Designing a minibinder for a GerMN domain

How does a small protein grip a stretch of beta sheet where charged, polar and greasy side chains lie side by side? Every polar group it covers gives up water and needs something in return. That is the problem posed by our target, a GerMN domain-containing protein from Oscillospiraceae. All the structures and binding effects here are inferred by computation, not observed.

Here is the target: MKKWICQWLLLLFLLPGCGNVSLPAPAAGEDAASVQTPESGGLSATRLEAEPRPLMEEEILAAYYRAEEAYAWFDLAPLPSSGGTVRLDGTAYHKVDYPGMETMDDLRAYLRNLFSAELTDRLLSLAYYRDVDGALHVSFSGRDRDGGKGASQVEAVQLDGQTYSLEVSVELLDSTGTDVTGLECWSFPYAYVDGRWVFTDFQLVV

And here is the starting binder: RRLSLHFRALAGESASEFLERARSDEGPRRRLVRALAEALRENGLDDEERAERILEEAYEENGSAPAWHRALRRAVS

The predicted pose of the binder on its target:
Amino acid sequence: MKKWICQWLLLLFLLPGCGNVSLPAPAAGEDAASVQTPESGGLSATRLEAEPRPLMEEEILAAYYRAEEAYAWFDLAPLPSSGGTVRLDGTAYHKVDYPGMETMDDLRAYLRNLFSAELTDRLLSLAYYRDVDGALHVSFSGRDRDGGKGASQVEAVQLDGQTYSLEVSVELLDSTGTDVTGLECWSFPYAYVDGRWVFTDFQLVV
Amino acid sequence: RRLSLHFRALAGESASEFLERARSDEGPRRRLVRALAEALRENGLDDEERAERILEEAYEENGSAPAWHRALRRAVS
């Protein structure tokens, strides 16, 4: 019987990268025990043979739904905000009110745990979010969900020891939103990059 | 990469139910092959023979959504 794993428990399986992929097996965040791996005159074959542990399907699916939520902050609906409004260069910014998202540094760090550096930078380059007086603010309205899209299914498929593909299928609906007229299929690569699992490409399917 | 398959399911029929019906039913299967060929064409892979191979590969595995996604990925990679 499959057990549901809470998002918080799955976060415990996202090991913090030590920033150096040449470190052997103790990349589980124990810095004091193996801060340095001796190298015998060059790159060892051990570094080239190390692969991350296989992920359980539940871990990968949890990462997908977390990525979907975070990506939506730049597409579907902004992070929640409270009362405060500041106008900068003619644009109204609202103070973000979301646990753990106090600054742009917090937002960037959160995105870097889900997305590649390149994808993170692309999202932030939309300039919907910025710090004002040391606090994260947002200027973004979002969009409506696509009424021509229906039920979806998500499956994780292992491609190799460093890559999964998230296969997402979405029913296409007729103009009344009732009858199925097709199926839209997406593939999102979930890859081990610089010591952590991230999506290197992503899109909302709603 | 996105592939969009356009077909007509029966009223109340899900996409999964249509795909299962197309496994053994020649009418829906032909419509599915046409939809696959069109989706491949939209992605620059204009090859009806490839569409038939994708269909056969997906059903050889079990016709599930994961089998479909694996067959499609192989066809476009």

The binder has 77 residues, so every residue numbered above that belongs to the target. The binder's first strand and the following loop pair with the target's backbone between Val180 and Ser187, while its fourth helix lies across the sheet near Glu167. Each candidate edits the running best, which is initially this design.

We begin with Leu5Phe + Glu13Phe. Leu5, in the strand, pairs with the backbone of Leu183, and Glu13, in the loop, grazes Val180. With these edits in place, the binder is predicted to underperform the running best by a wide margin. No reliable bound arrangement emerges. Added bulk may disturb the strand or the loop, but either edit could be responsible.

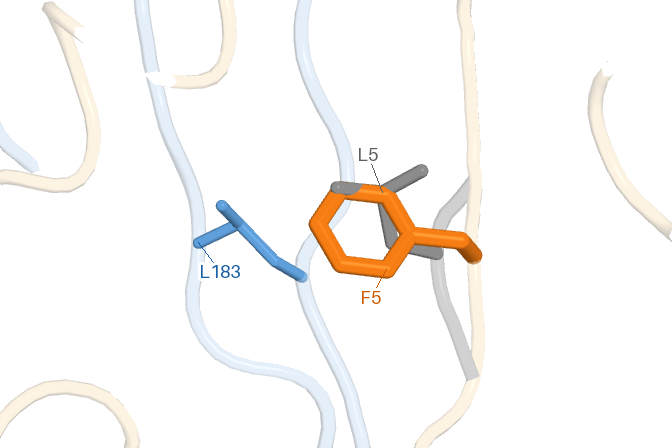
Leu5Phe beside target Leu183, with the old side chain gray, the new one orange and the target blue. Throughout, dashed lines are the polar contacts of just the one model drawn; the text follows the consensus of the predictions, so the two can differ.

Next comes Arg2Trp + Gly12Lys + Arg73Ser. Arg2 lies against Trp186 and forms a salt bridge with Glu184, Gly12 skims Asp179, and Arg73, on the fourth helix, meets Leu159 and pairs with Glu167. As a variant of the running best, this is a weaker predicted binder. Trp2 keeps the packing and Ser73 hydrogen-bonds to Glu167 and Ser187, but both salt bridges go. Those charge pairs may matter, even though Arg8 finds a new one with Asp179.

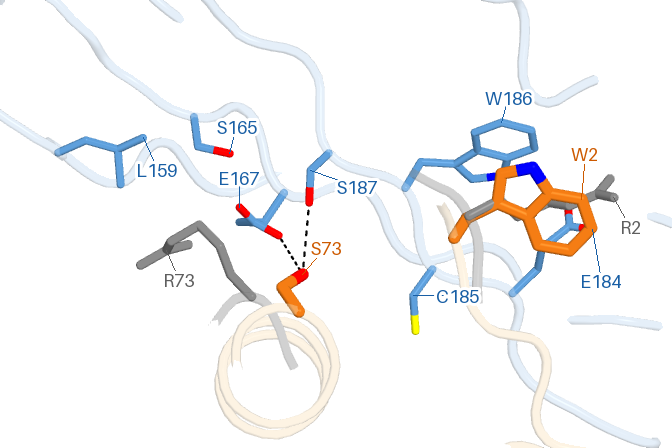
Arg2Trp and Arg73Ser with target Glu167, Glu184, Trp186 and Ser187.

Now take Phe7Met + Ser16His + Ala65Leu. Phe7, in the loop, bonds to the backbone of Thr181 and rests on Gly182 and Leu183. Ser16, in the first helix, has no lasting contact, and Ala65, in the fourth, just reaches Gln153. What these edits produce is much weaker predicted binding. Met7 keeps the old contacts and Leu65 meets Gln153 and Leu183, but Ala9 loses its backbone bond to Val180. Perhaps the aromatic ring helps shape the loop.

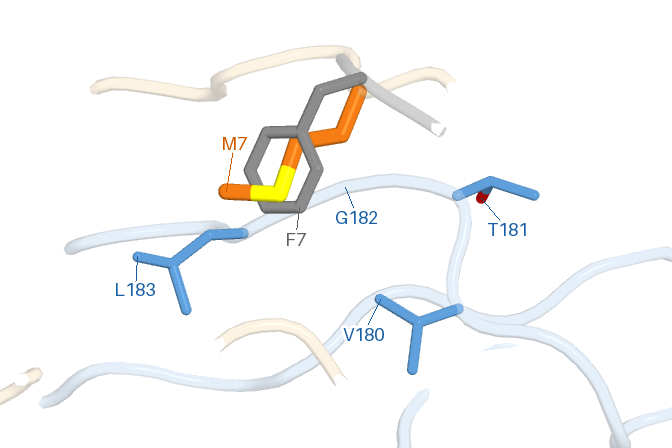
Phe7Met with target Val180, Thr181, Gly182 and Leu183.

Phe7Met + Glu13Asp + Ala65Gly replaces the same ring, along with residues that only brush Val180 and Gln153. Predicted binding worsens sharply, and the binder's placement becomes uncertain. Suspicion again falls on Phe7Met, though glycine could also loosen the helix.

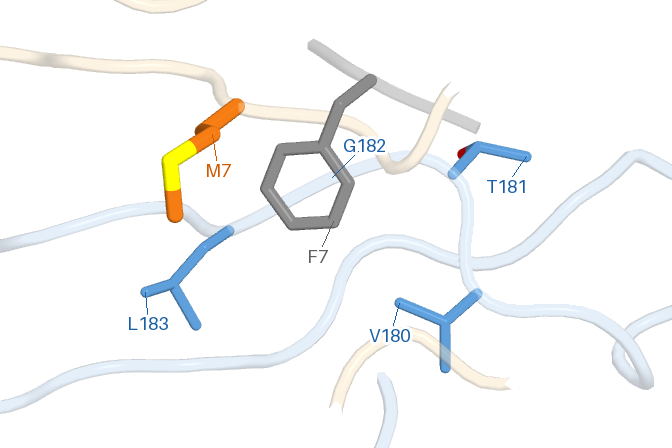
Phe7Met laid onto the earlier design's pose, near target Val180 through Leu183.

Consider Arg1Glu + His69Met. Arg1 pairs with the backbone of Ser187, while His69, on the fourth helix, sits against Glu167, Val168, Ser169 and Cys185. With these edits in place, the binder roughly matches the running best in predicted binding. Glu1 loses the backbone bond, Met69 settles on Leu183 and Cys185, and Ser16 and Ser64 gain hydrogen bonds to Gln153 and Glu155, respectively. Gains and losses may cancel, and the edits are not kept.

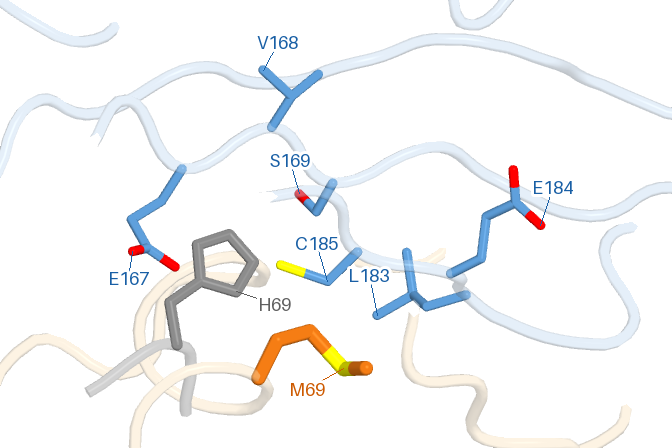
His69Met with target Glu167, Val168, Ser169, Leu183 and Cys185.

Leu3Phe + Arg73His changes a strand residue paired with Cys185 and the arginine paired with Glu167. This variant is predicted to be about as effective a binder as the running best, which stays. Phe3 preserves the backbone bond, while His73 makes only glancing contact. So the salt bridge at position 73 seems dispensable here, unless Phe3 compensates.

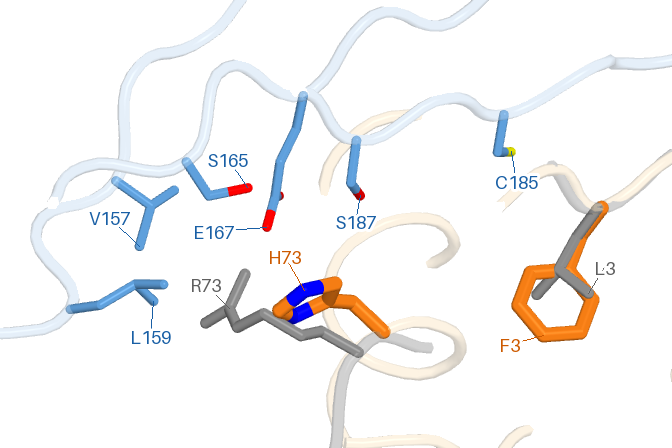
Arg73His and Leu3Phe with target Leu159, Glu167, Cys185 and Ser187.

Then we have Arg1Phe + His6Val + Ser14Phe. Arg1 holds the strand's end to Ser187; His6 lightly touches Leu172, Thr181 and Gly182, and Ser14, in the loop, skims Glu171 and Val180. What this combination produces is far weaker predicted binding, with no dependable model of the complex. The old contacts do not explain so large a loss.

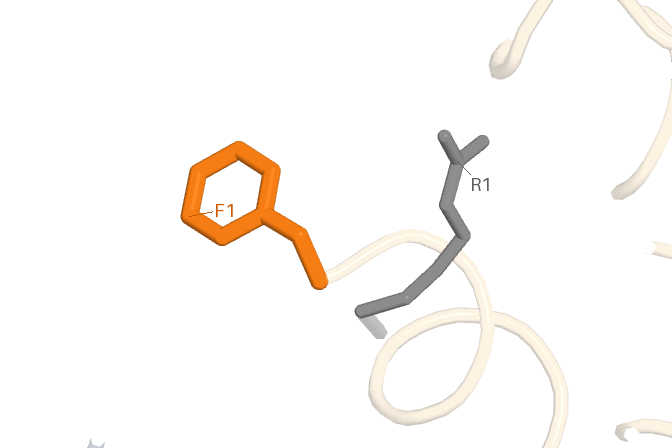
Arg1Phe laid onto the earlier design's pose, with no target residue close enough to draw.

Arg1Met + Ala65Arg revisits the strand's end at Ser187 and the alanine near Gln153. Predicted binding improves, and this becomes the running best. Met1 keeps the backbone bond and adds packing against Ser187. Arg65 stretches over Gln153, Ser169 and Leu183, hydrogen-bonds to Gln153, Ser169 and the backbones of Ala151 and Ser169, and forms a salt bridge with Glu171. A long side chain tipped with hydrogen-bond donors plausibly suits this oxygen-rich patch, although neither edit is tested alone.

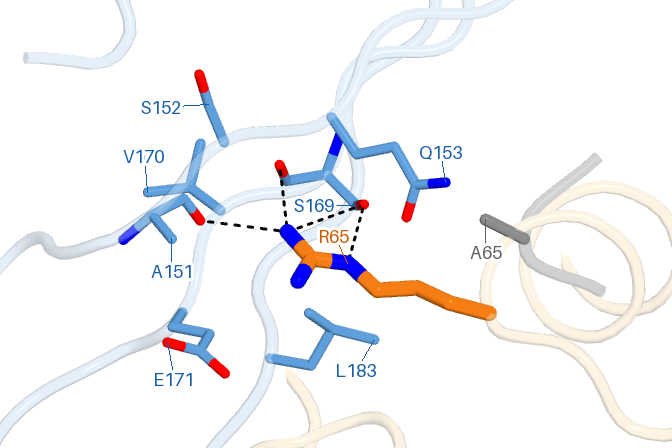
Ala65Arg with target Ala151, Gln153, Ser169, Glu171 and Leu183.

On that background comes His69Tyr + Arg70Tyr. His69 now hydrogen-bonds to Ser187 and the backbone of Trp186, and its neighbor Arg70 pairs with Glu155. With both tyrosines in place, the binder is predicted to underperform the running best. Tyr69 retains only Cys185, while Tyr70 trades the salt bridge for contacts with Val157, Leu159 and Glu167. The rings apparently fail to repay the lost polar interactions.

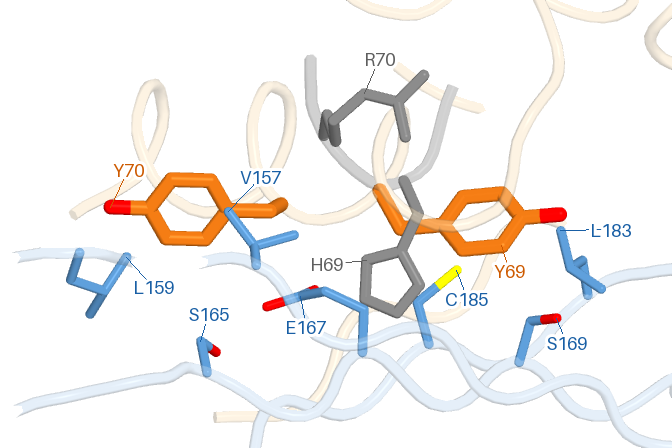
His69Tyr and Arg70Tyr with target Val157, Leu159, Glu167 and Cys185.

Glu13Lys + His69Gln + Leu72Asp alters the loop near Val180, that same histidine, and a helix leucine resting on Cys185. As a variant of the running best, it is a far weaker predicted binder and cannot be placed with confidence. Putting a carboxylate into a greasy contact on an acidic surface is a likely cost, though the other edits may contribute.

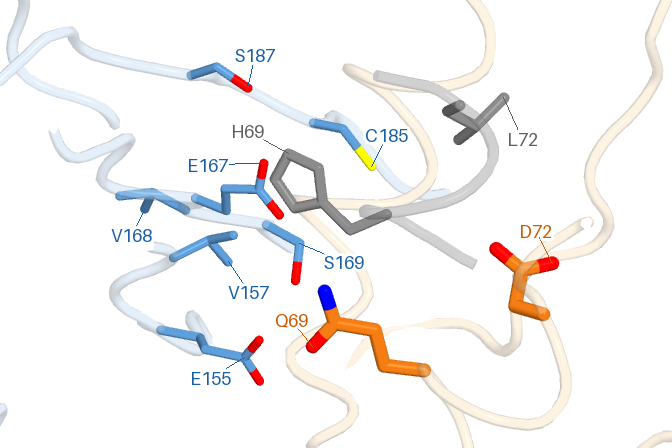
His69Gln and Leu72Asp laid onto the earlier design's pose, near target Glu167, Cys185 and Ser187.

In Ala11Glu + Arg73His, the loop alanine grazes Asp179 and the arginine pairs with Glu167. What these edits produce is weaker predicted binding. His73 touches Leu159 and hydrogen-bonds to Glu167, without a salt bridge. Since histidine is tolerated here in an earlier candidate, repulsion between Glu11 and Asp179, or the different background, may account for the drop.

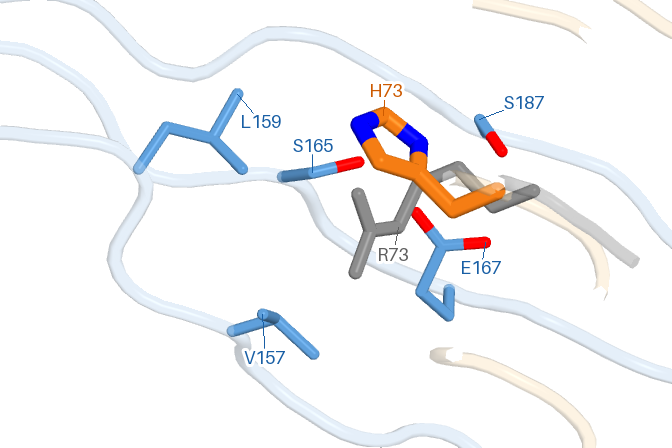
Arg73His with target Leu159, Ser165, Glu167 and Ser187.

Now consider Ser4Ile + Pro66Leu + His69Asn. Ser4, in the strand, hydrogen-bonds to Glu184; on the helix, Pro66 rests on Gln153 and His69 bonds to Trp186 and Ser187. Predicted binding improves, and all three edits enter the running best. Ile4 gives up its hydrogen bond, but Leu66 spreads across Gln153, Glu155 and Glu167. Asn69 bonds to Glu167 and the backbones of Val168 and Trp186. Broader packing and a compact amide linking two target strands could both help; their shares cannot be separated.

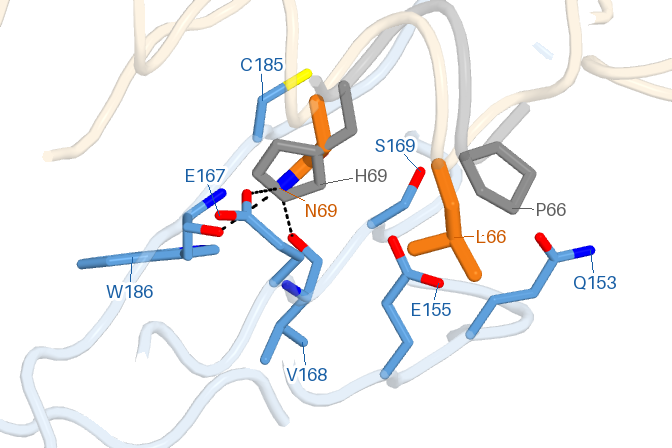
His69Asn and Pro66Leu with target Gln153, Glu155, Glu167, Val168 and Trp186.

Leu5His + Leu19Ile + Asn69Arg replaces that asparagine, the strand leucine paired with Leu183, and a first-helix leucine that brushes Leu183. With these edits in place, the binder is predicted to fall far below the running best, and no trustworthy pose emerges. Arginine may be too long for this spot, or histidine may unsettle the strand.

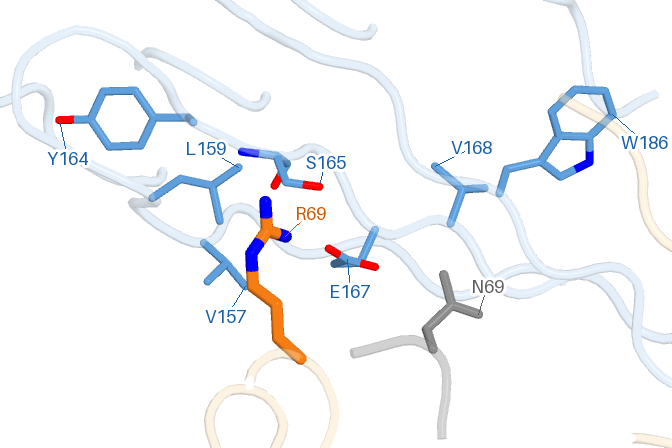
Asn69Arg laid onto the earlier design's pose, near target Glu167, Val168 and Trp186.

Phe7Leu + Arg65Lys changes the ring on Gly182 and Leu183 and the arginine bonded to Ala151 and Ser169. This variant is a much weaker predicted binder. Leu7 no longer reaches Leu183, Lys65 keeps only its packing on Gln153, and Ala9 again loses its bond to Val180. Similar residues seem to be poor substitutes here: leucine lacks the flat ring, and lysine lacks arginine's fan of donors.

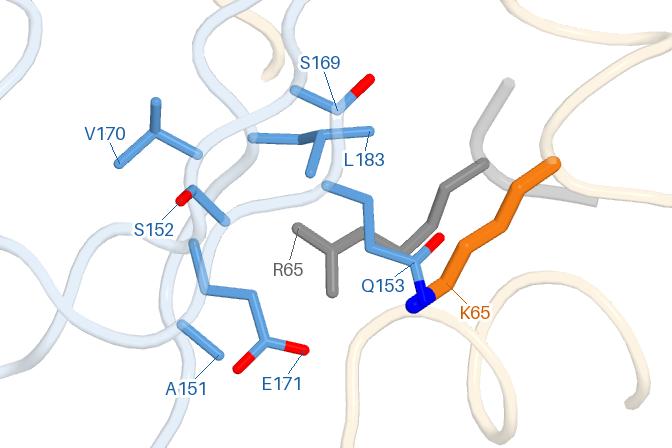
Arg65Lys with target Ala151, Gln153, Ser169 and Leu183.

Take Arg8Lys + Ser14Thr + Arg70Ile. Both loop residues skim Val180, while Arg70 pairs with Glu155 and lies over Val157 and Glu167. Predicted binding worsens greatly. The edited loop residues stay peripheral, Ile70 keeps only Val157, and Met1 loses its packing. The missing salt bridge is a plausible cause, though it is not isolated.

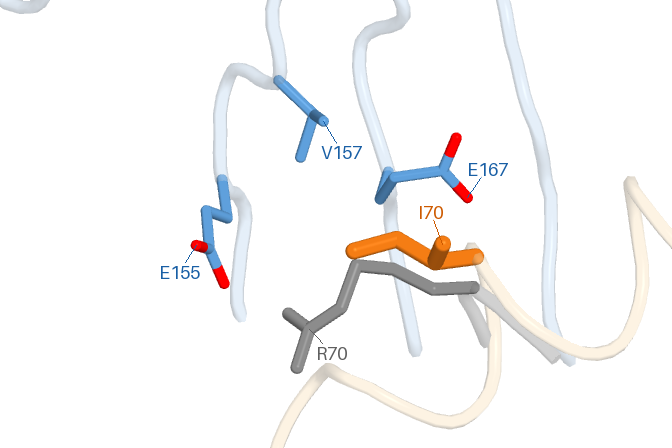
Arg70Ile with target Glu155, Val157 and Glu167.

The best design overall carries Arg1Met + Ser4Ile + Ala65Arg + Pro66Leu + His69Asn. It is predicted to bind far better than the start, with a confidently modelled interface.

Here is its sequence: MRLILHFRALAGESASEFLERARSDEGPRRRLVRALAEALRENGLDDEERAERILEEAYEENGSRLAWNRALRRAVS

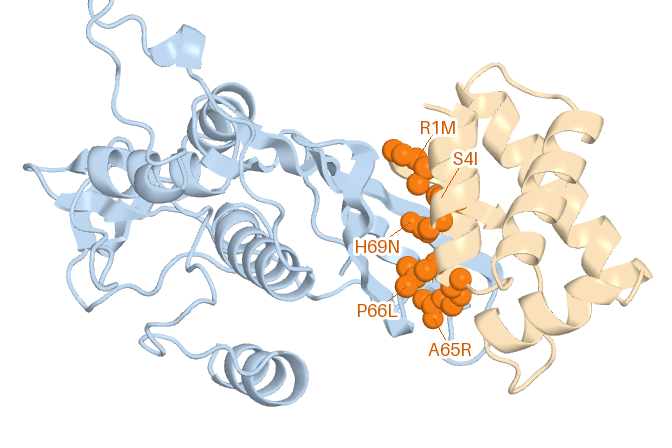
The whole final complex, with the target pale blue, the binder pale orange and side chains that differ from the start as orange spheres.

So what does this target want? The predictions favor backbone pairing through binder positions 1, 3, 5, 7 and 9, with methionine packing at 1, arginine at 2 facing Glu184, leucine at 5 and an aromatic ring at 7. On the helix, they favor arginine at 65 to reach backbone oxygens, leucines at 66 and 72 for packing, a small amide at 69, and arginines at 70 and, less strictly, 73 to meet Glu155 and Glu167. Because the edits come in groups, each preference is an inference. With that caution, the predictions argue against replacing Leu5 or Phe7, putting lysine at 65 or tyrosine or arginine at 69, removing the charge at 70, and adding acids at 11 or 72.